Side chain swaps in a minibinder against a bacterial dehydratase domain

The starting design is a 77-residue minibinder that lays its second strand alongside a strand of its target, a bacterial FAS1-like dehydratase domain-containing protein, and rests the following loop and second helix on the surface nearby. All structures and binding outcomes described here come from computation, and none has been measured.

Target sequence: MYIDREKARDHAIAPLPFEVERGRLRFFAETIGLTDPIYHDVDAARRRGHRDLPVPPTFLSNALELEIPNPLGWLAELGGDLTKTTHAEQGFTYHAMAYAGDRLMLERKVVDVYTKKNGALEFVVKNTQVKRDDETLADARFVIVLRHPEATG

Starting design: MDEELLRRAKEALKEVLEEYDVDIDFDEDVVQYVEIRDDGKFAVSLSWPPDIPPEVASKMIRVFAEIVWDEMERRRR

The two are predicted to dock like this:
Amino acid sequence: MYIDREKARDHAIAPLPFEVERGRLRFFAETIGLTDPIYHDVDAARRRGHRDLPVPPTFLSNALELEIPNPLGWLAELGGDLTKTTHAEQGFTYHAMAYAGDRLMLERKVVDVYTKKNGALEFVVKNTQVKRDDETLADARFVIVLRHPEATG
Amino acid sequence: MDEELLRRAKEALKEVLEEYDVDIDFDEDVVQYVEIRDDGKFAVSLSWPPDIPPEVASKMIRVFAEIVWDEMERRRR
């Protein structure tokens, strides 16, 4: 089964609110090996000019989506077989810093669907915006590939 | 300046590919993009043959973005 491009682009994925907590930020920073005190100590962060613990940019693209129950549910709703996925591209654009205590909104949408190799590979392009009120803090682009091993083109 | 940053990033990304025994040639198969602005914004992306496992792809873009961010923070001090 192939995903219909126009149906996918019109598919509403519910926006998800997310409050940035110091504990989650500290754990993330430890996990990825960030040793600068600004990521762990609020007073150190404030001395460096931050209003609270700064959010590492990659927290905005990967960690936030991993906090969502069933993070690929939107793809399954469109008919994608989650057991046949790989990646072809991942991009990340950073605009502005988030901090502990911020209330963020994740807005995800499918921006394109196309095939290659006579339908053996189906590409699904998703964009995630991370917003604080009306300000976009970061964008993430995901090019997910669904395999269709029975395709004969 | 940006040449040194890209060299550091390439070295680290090749190490990720080796760690996971991924059979691609970074120089031939991976397209890197980076843009760093003086207002603190940046963009990174990686594209590769559509055979990269999700866990490897996730680590590669994370490593790339972290290297860029660390360099930007050093310049800010």

Along the binder's strand, F42, V44 and L46 form backbone hydrogen bonds with target Y94, F92 and Q90. In the loop, W48 and I52 continue the pairing with target A88 and H87. On the helix, S58 hydrogen bonds to target N62, while W69 lies against target P57, Y94 and M97.

What does L46R+E73L do, with one swap in the binder's second strand and one in its second helix? Predicted affinity falls sharply. Originally L46 pairs with target Q90 through its backbone, and E73 only grazes target Y39. The variant has no reliable modelled placement, so its contacts are unknown. Arginine may be hard to accommodate where the strands meet, but either swap could be responsible.

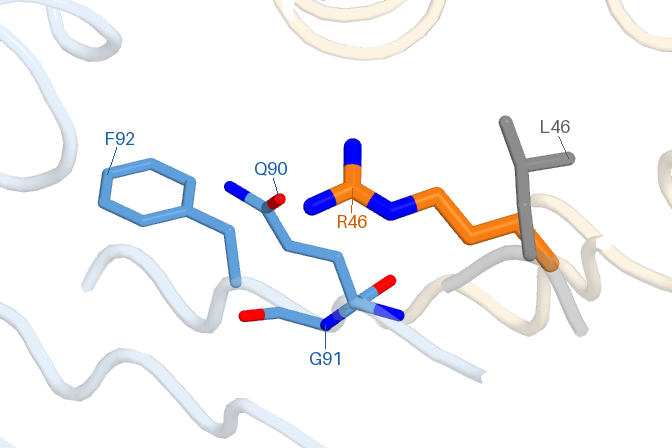
L46R near target Q90, G91 and F92, with the variant overlaid on the earlier pose, the old side chain in gray, the new one in orange and target residues in blue. These views use one predicted model apiece and draw its polar contacts as dashes; the description keeps to bonds found in a majority of the models.

How does F42K, in the same binder strand, compare with the starting design? It is a poorer predicted binder. Phenylalanine nestles against target P57, F92 and Y94, whereas lysine keeps only the backbone bond to Y94, and binder K41 also loses target H95. New contacts, including a salt bridge from binder E73 to target R48, do not compensate. A charged chain probably suits this patch of rings poorly.

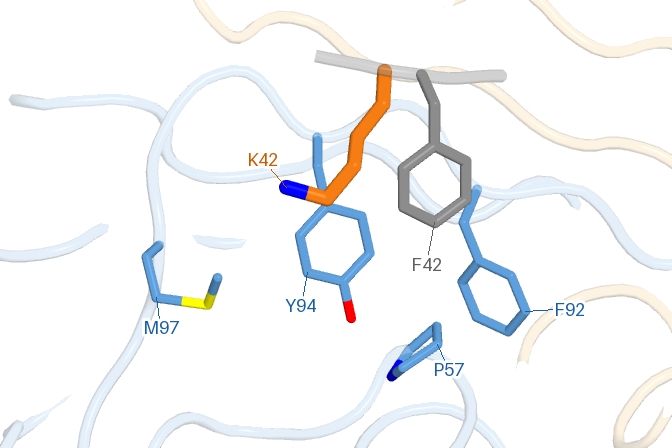
F42K beside target P57, F92, Y94 and M97.

What if the swap there is the nonpolar F42V? This variant also underperforms in silico. Valine retains the backbone bond to target Y94 but loses the packing against P57, F92 and Y94, although binder W69 gains packing with target Y39. Nonpolar character alone seems insufficient without the reach or flat face of the ring.

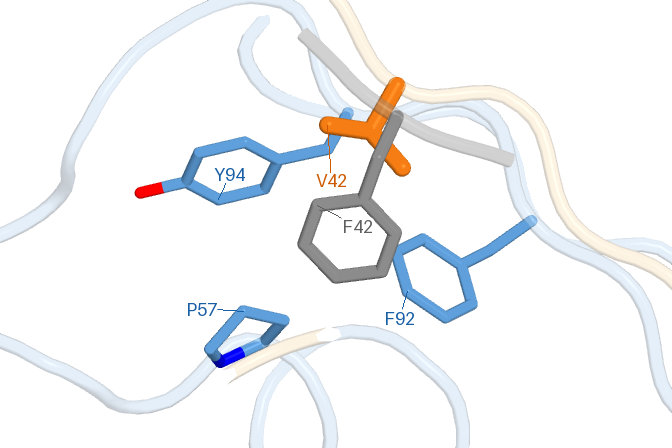
F42V beside target P57, F92 and Y94.

What follows from A57S+S58K, early in the binder's second helix? Predicted affinity is about the same, and the starting design is kept. A57 had touched target H87 and S58 had hydrogen bonded to target N62, while neither replacement holds a steady contact. Those original contacts may therefore contribute little.

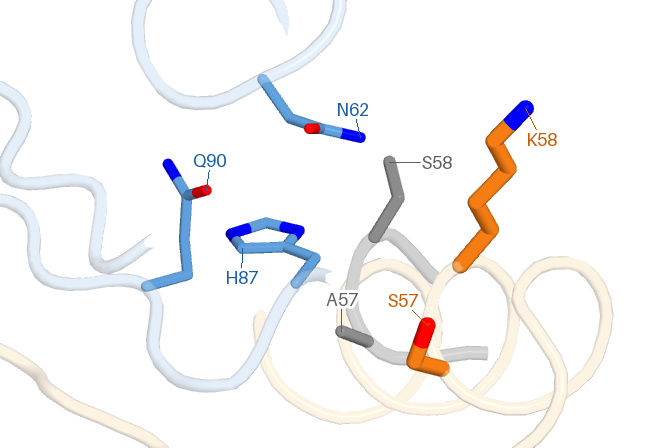
A57S+S58K with target N62, H87 and Q90.

How does the binder's strand respond to F42I+L46F? The pair is expected to reduce affinity greatly. No dependable pose emerges to show what becomes of the F42 packing or the L46 backbone bond to target Q90. Isoleucine removes an aromatic ring and phenylalanine adds bulk further along, but their effects cannot be separated.

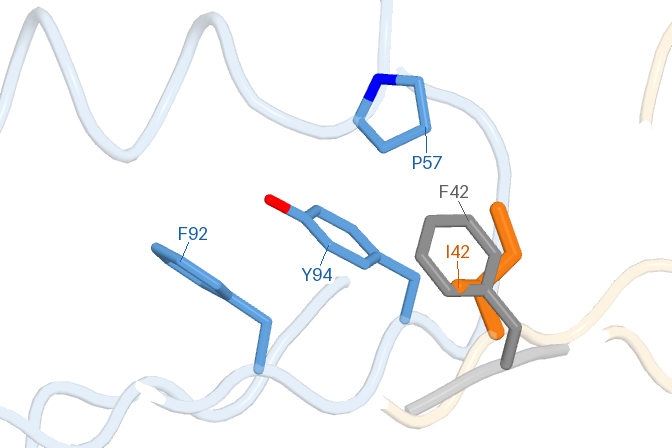
F42I with target P57, F92 and Y94.

What is the effect of D51Y, in the binder loop after that strand? It is predicted to destabilize the complex. Aspartate only brushes target H87 and R147, and tyrosine finds no lasting partner, so the contacts do not explain the result. Aspartate might favor the loop's shape or offer a loose attraction to that arginine.

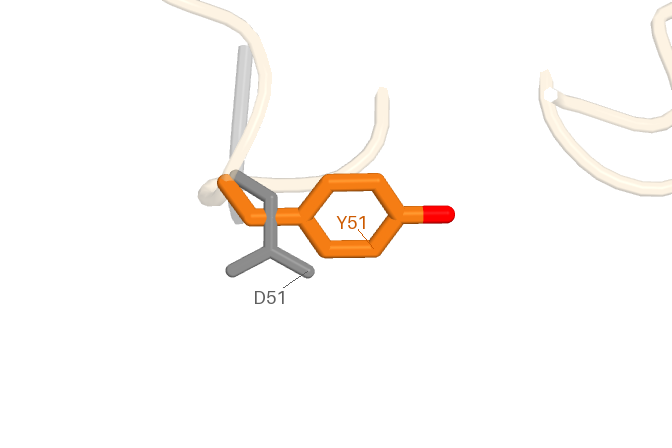
D51Y, with the old binder overlaid on the new pose and no target residue near enough to be drawn.

Where does I61Y+E73D, in the second helix, leave the binder? It performs about equally in silico and is not carried forward. Isoleucine touches target Q90, and the larger tyrosine reaches target S61 and N62 as well. Binder position 73 goes from skimming target Y39 to placing a negative charge near target D36. Added packing and repulsion may cancel, or both may matter little.

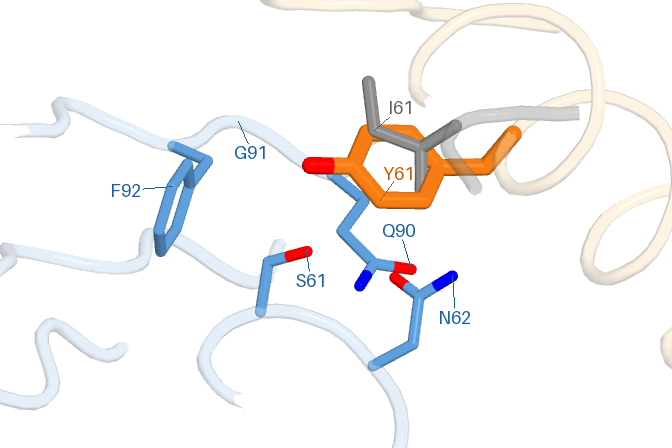
I61Y among target S61, N62, Q90, G91 and F92.

What happens with F42R, back on the binder's strand? Predicted affinity falls. Arginine preserves the backbone bond and packing with target Y94 but gives up target P57 and F92. Elsewhere, binder E66 gains target L34 and binder K41 loses target H95. Lysine, valine and arginine all fail to cover the whole patch, which suggests that the broad, nonpolar phenylalanine ring is what fits it.

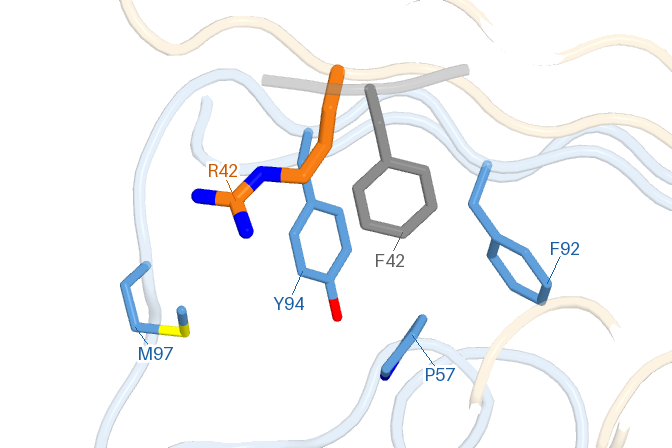
F42R beside target P57, F92, Y94 and M97.

How does W48E, in the binder's loop, fare? It is a far poorer predicted binder. Tryptophan spreads over target H87, A88 and E89 and hydrogen bonds to the H87 backbone, whereas the variant cannot be placed with confidence. Glutamate lacks that wide surface and might also be repelled by target E89.

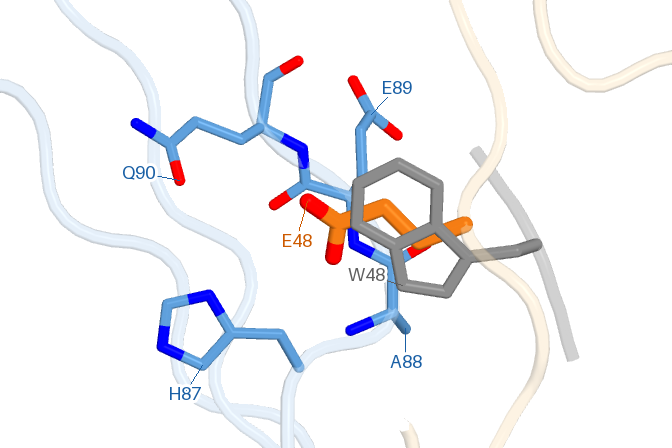
W48E with target H87, A88, E89 and Q90, the variant overlaid on the earlier pose.

What comes of K41N, early in the binder's second strand? The swap is expected to reduce affinity. Both side chains rest against target H95, so the local contacts offer no clear reason. Binder E73 now lies near the like-charged target D36, which could contribute.

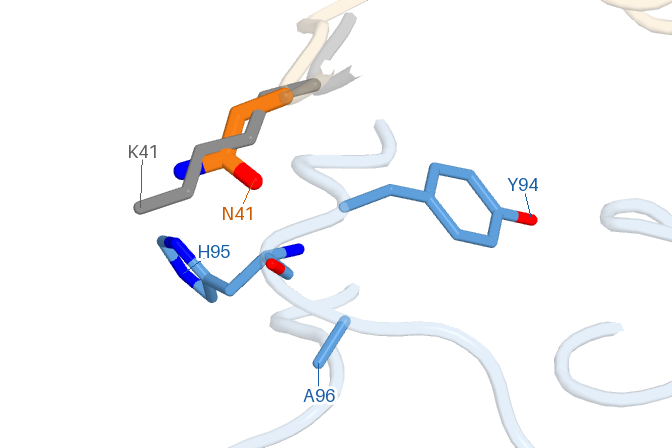
K41N next to target Y94, H95 and A96.

What about S47Y+P50V, where the binder's strand runs into the loop? The variant underperforms badly in silico. In the starting design, S47 touches target E89, while P50 lies against target V145 and bonds through its backbone to target T86. After the swaps there is no trustworthy pose. Proline's rigid ring may help shape the loop, though the bulky tyrosine could equally be the cause.

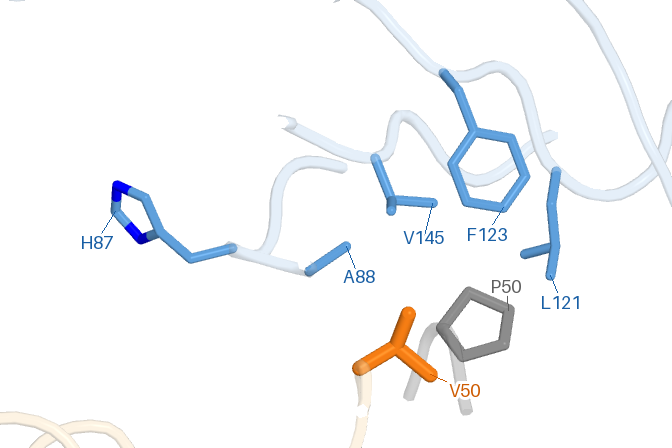
P50V among target H87, A88, L121, F123 and V145.

How does S58N, in the binder's second helix, turn out? Predicted affinity rises, and this becomes the best design so far. Serine's hydrogen bond to target N62 gives way to one with target Q90, plus packing against target E65. Binder P50 also gains target F123, and binder I61 gains target G91. Asparagine's amide can both donate and accept hydrogen bonds, and it plausibly fits this polar site better than the short serine or the long lysine tried earlier.

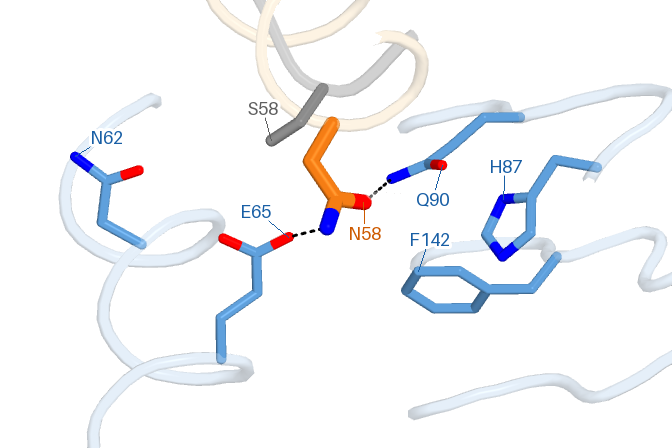
S58N with target N62, E65, H87, Q90 and F142.

With S58N in place, what does W48V+R77Y do in the binder's loop and at its last residue? It is predicted to destabilize the complex severely. Tryptophan covers target H87 through Q90, but valine holds only A88. The backbone bond from binder I52 to target H87 disappears, as does the packing of binder S47 and P50 against target E89 and F123. R77 had only a faint contact with target D36, while Y77 packs and hydrogen bonds with target R48. Given the W48E result, losing tryptophan is the likelier cause, although this pair does not isolate it.

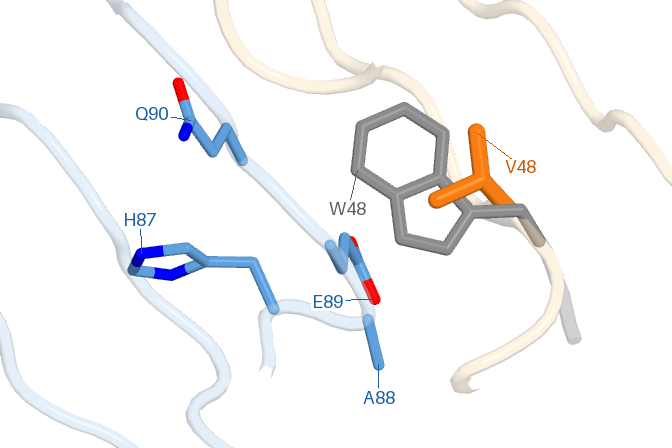
W48V beside target H87, A88, E89 and Q90.

What happens when P54S, near the start of the binder's second helix, joins S58N? It outperforms the best design so far in silico and is kept. Proline simply leans on target H87, whereas serine hydrogen bonds to target T85 and H87, and binder A57 gains contact with target Q90. A small hydroxyl group appears to make use of polar partners that proline's ring cannot bond with.

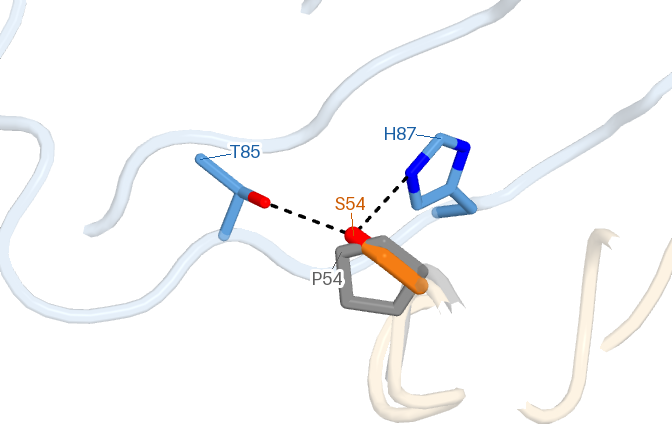
P54S next to target T85 and H87.

What does A9S+A65I, one swap in each of the binder's first two helices, do on top of P54S+S58N? The pair is expected to enhance affinity, and both swaps are carried forward. Position 9 has no stable target contact before or after. A65 scarcely reaches target T58 and F92, while isoleucine packs against both and target P57, though binder A57 loses target Q90. Filling this largely nonpolar space is the likely explanation, but neither swap is tested alone.

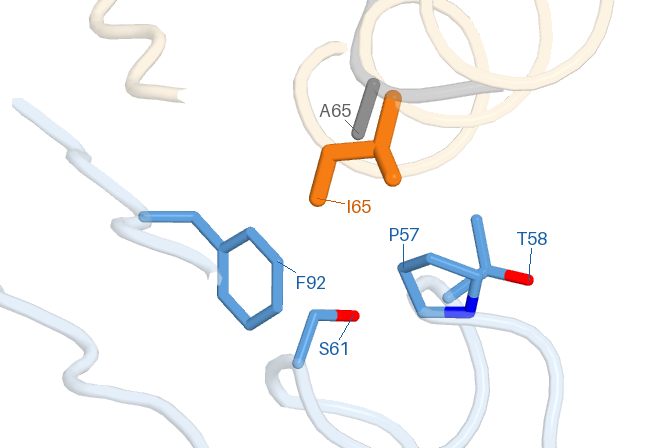
A65I among target P57, T58, S61 and F92.

How does that design respond to S47E in its second strand? Predicted affinity is essentially unchanged, so serine stays. Both residues touch target E89, and glutamate brings a like charge close to it. Binder S54 gains a hydrogen bond to the backbone of target T85, which may offset the repulsion, or water may screen the charges.

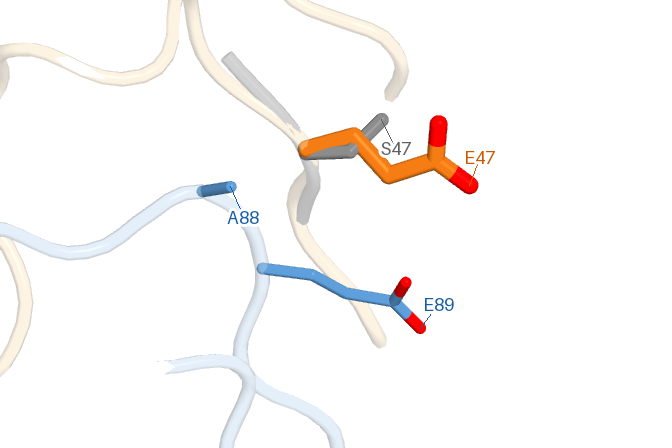
S47E beside target A88 and E89.

The best design overall carries A9S+P54S+S58N+A65I. It is a far better predicted binder than the starting design, and its interface is modelled with confidence.

Final design: MDEELLRRSKEALKEVLEEYDVDIDFDEDVVQYVEIRDDGKFAVSLSWPPDIPSEVANKMIRVFIEIVWDEMERRRR

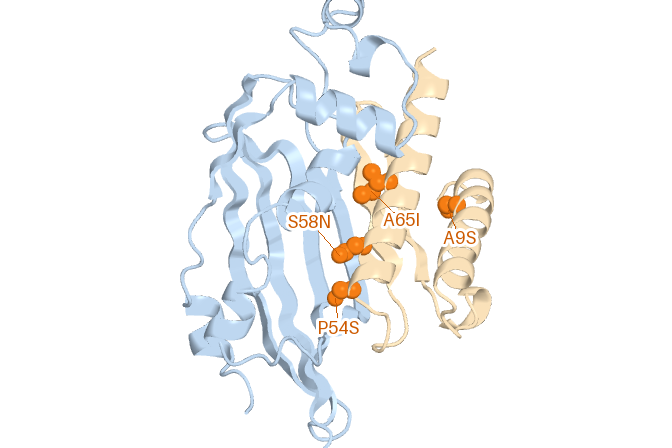
The whole final complex, with the target in pale blue, the binder in pale orange and the side chains that differ from the start as orange spheres.

Against this target, the predictions favor a binder whose backbone, at positions 42, 44, 46, 48 and 52, pairs with the target strand from H87 to Y94, with an aromatic side chain near each end. Binder F42 covers target P57, F92 and Y94, and binder W48 covers target H87, A88 and Q90. Binder P50 adds nonpolar packing against target L121, F123 and V145.

Along the helix, the predictions favor compact hydrogen-bonding residues first and larger nonpolar ones later. In the final model, binder S54 bonds to target H87, and binder N58 to target N62 and Q90. Binder I65, introduced together with A9S, fills the space by target P57, T58 and F92, and the never-varied W69 covers the adjoining patch.

The predictions argue against small or charged replacements at binder positions 42 and 48, and against K41N and D51Y. They also suggest caution at L46 and P50, although those were changed only in pairs. Binder positions 57 and 61 appear more tolerant, as does 47 toward glutamate, but an added contact does not by itself mean higher predicted affinity.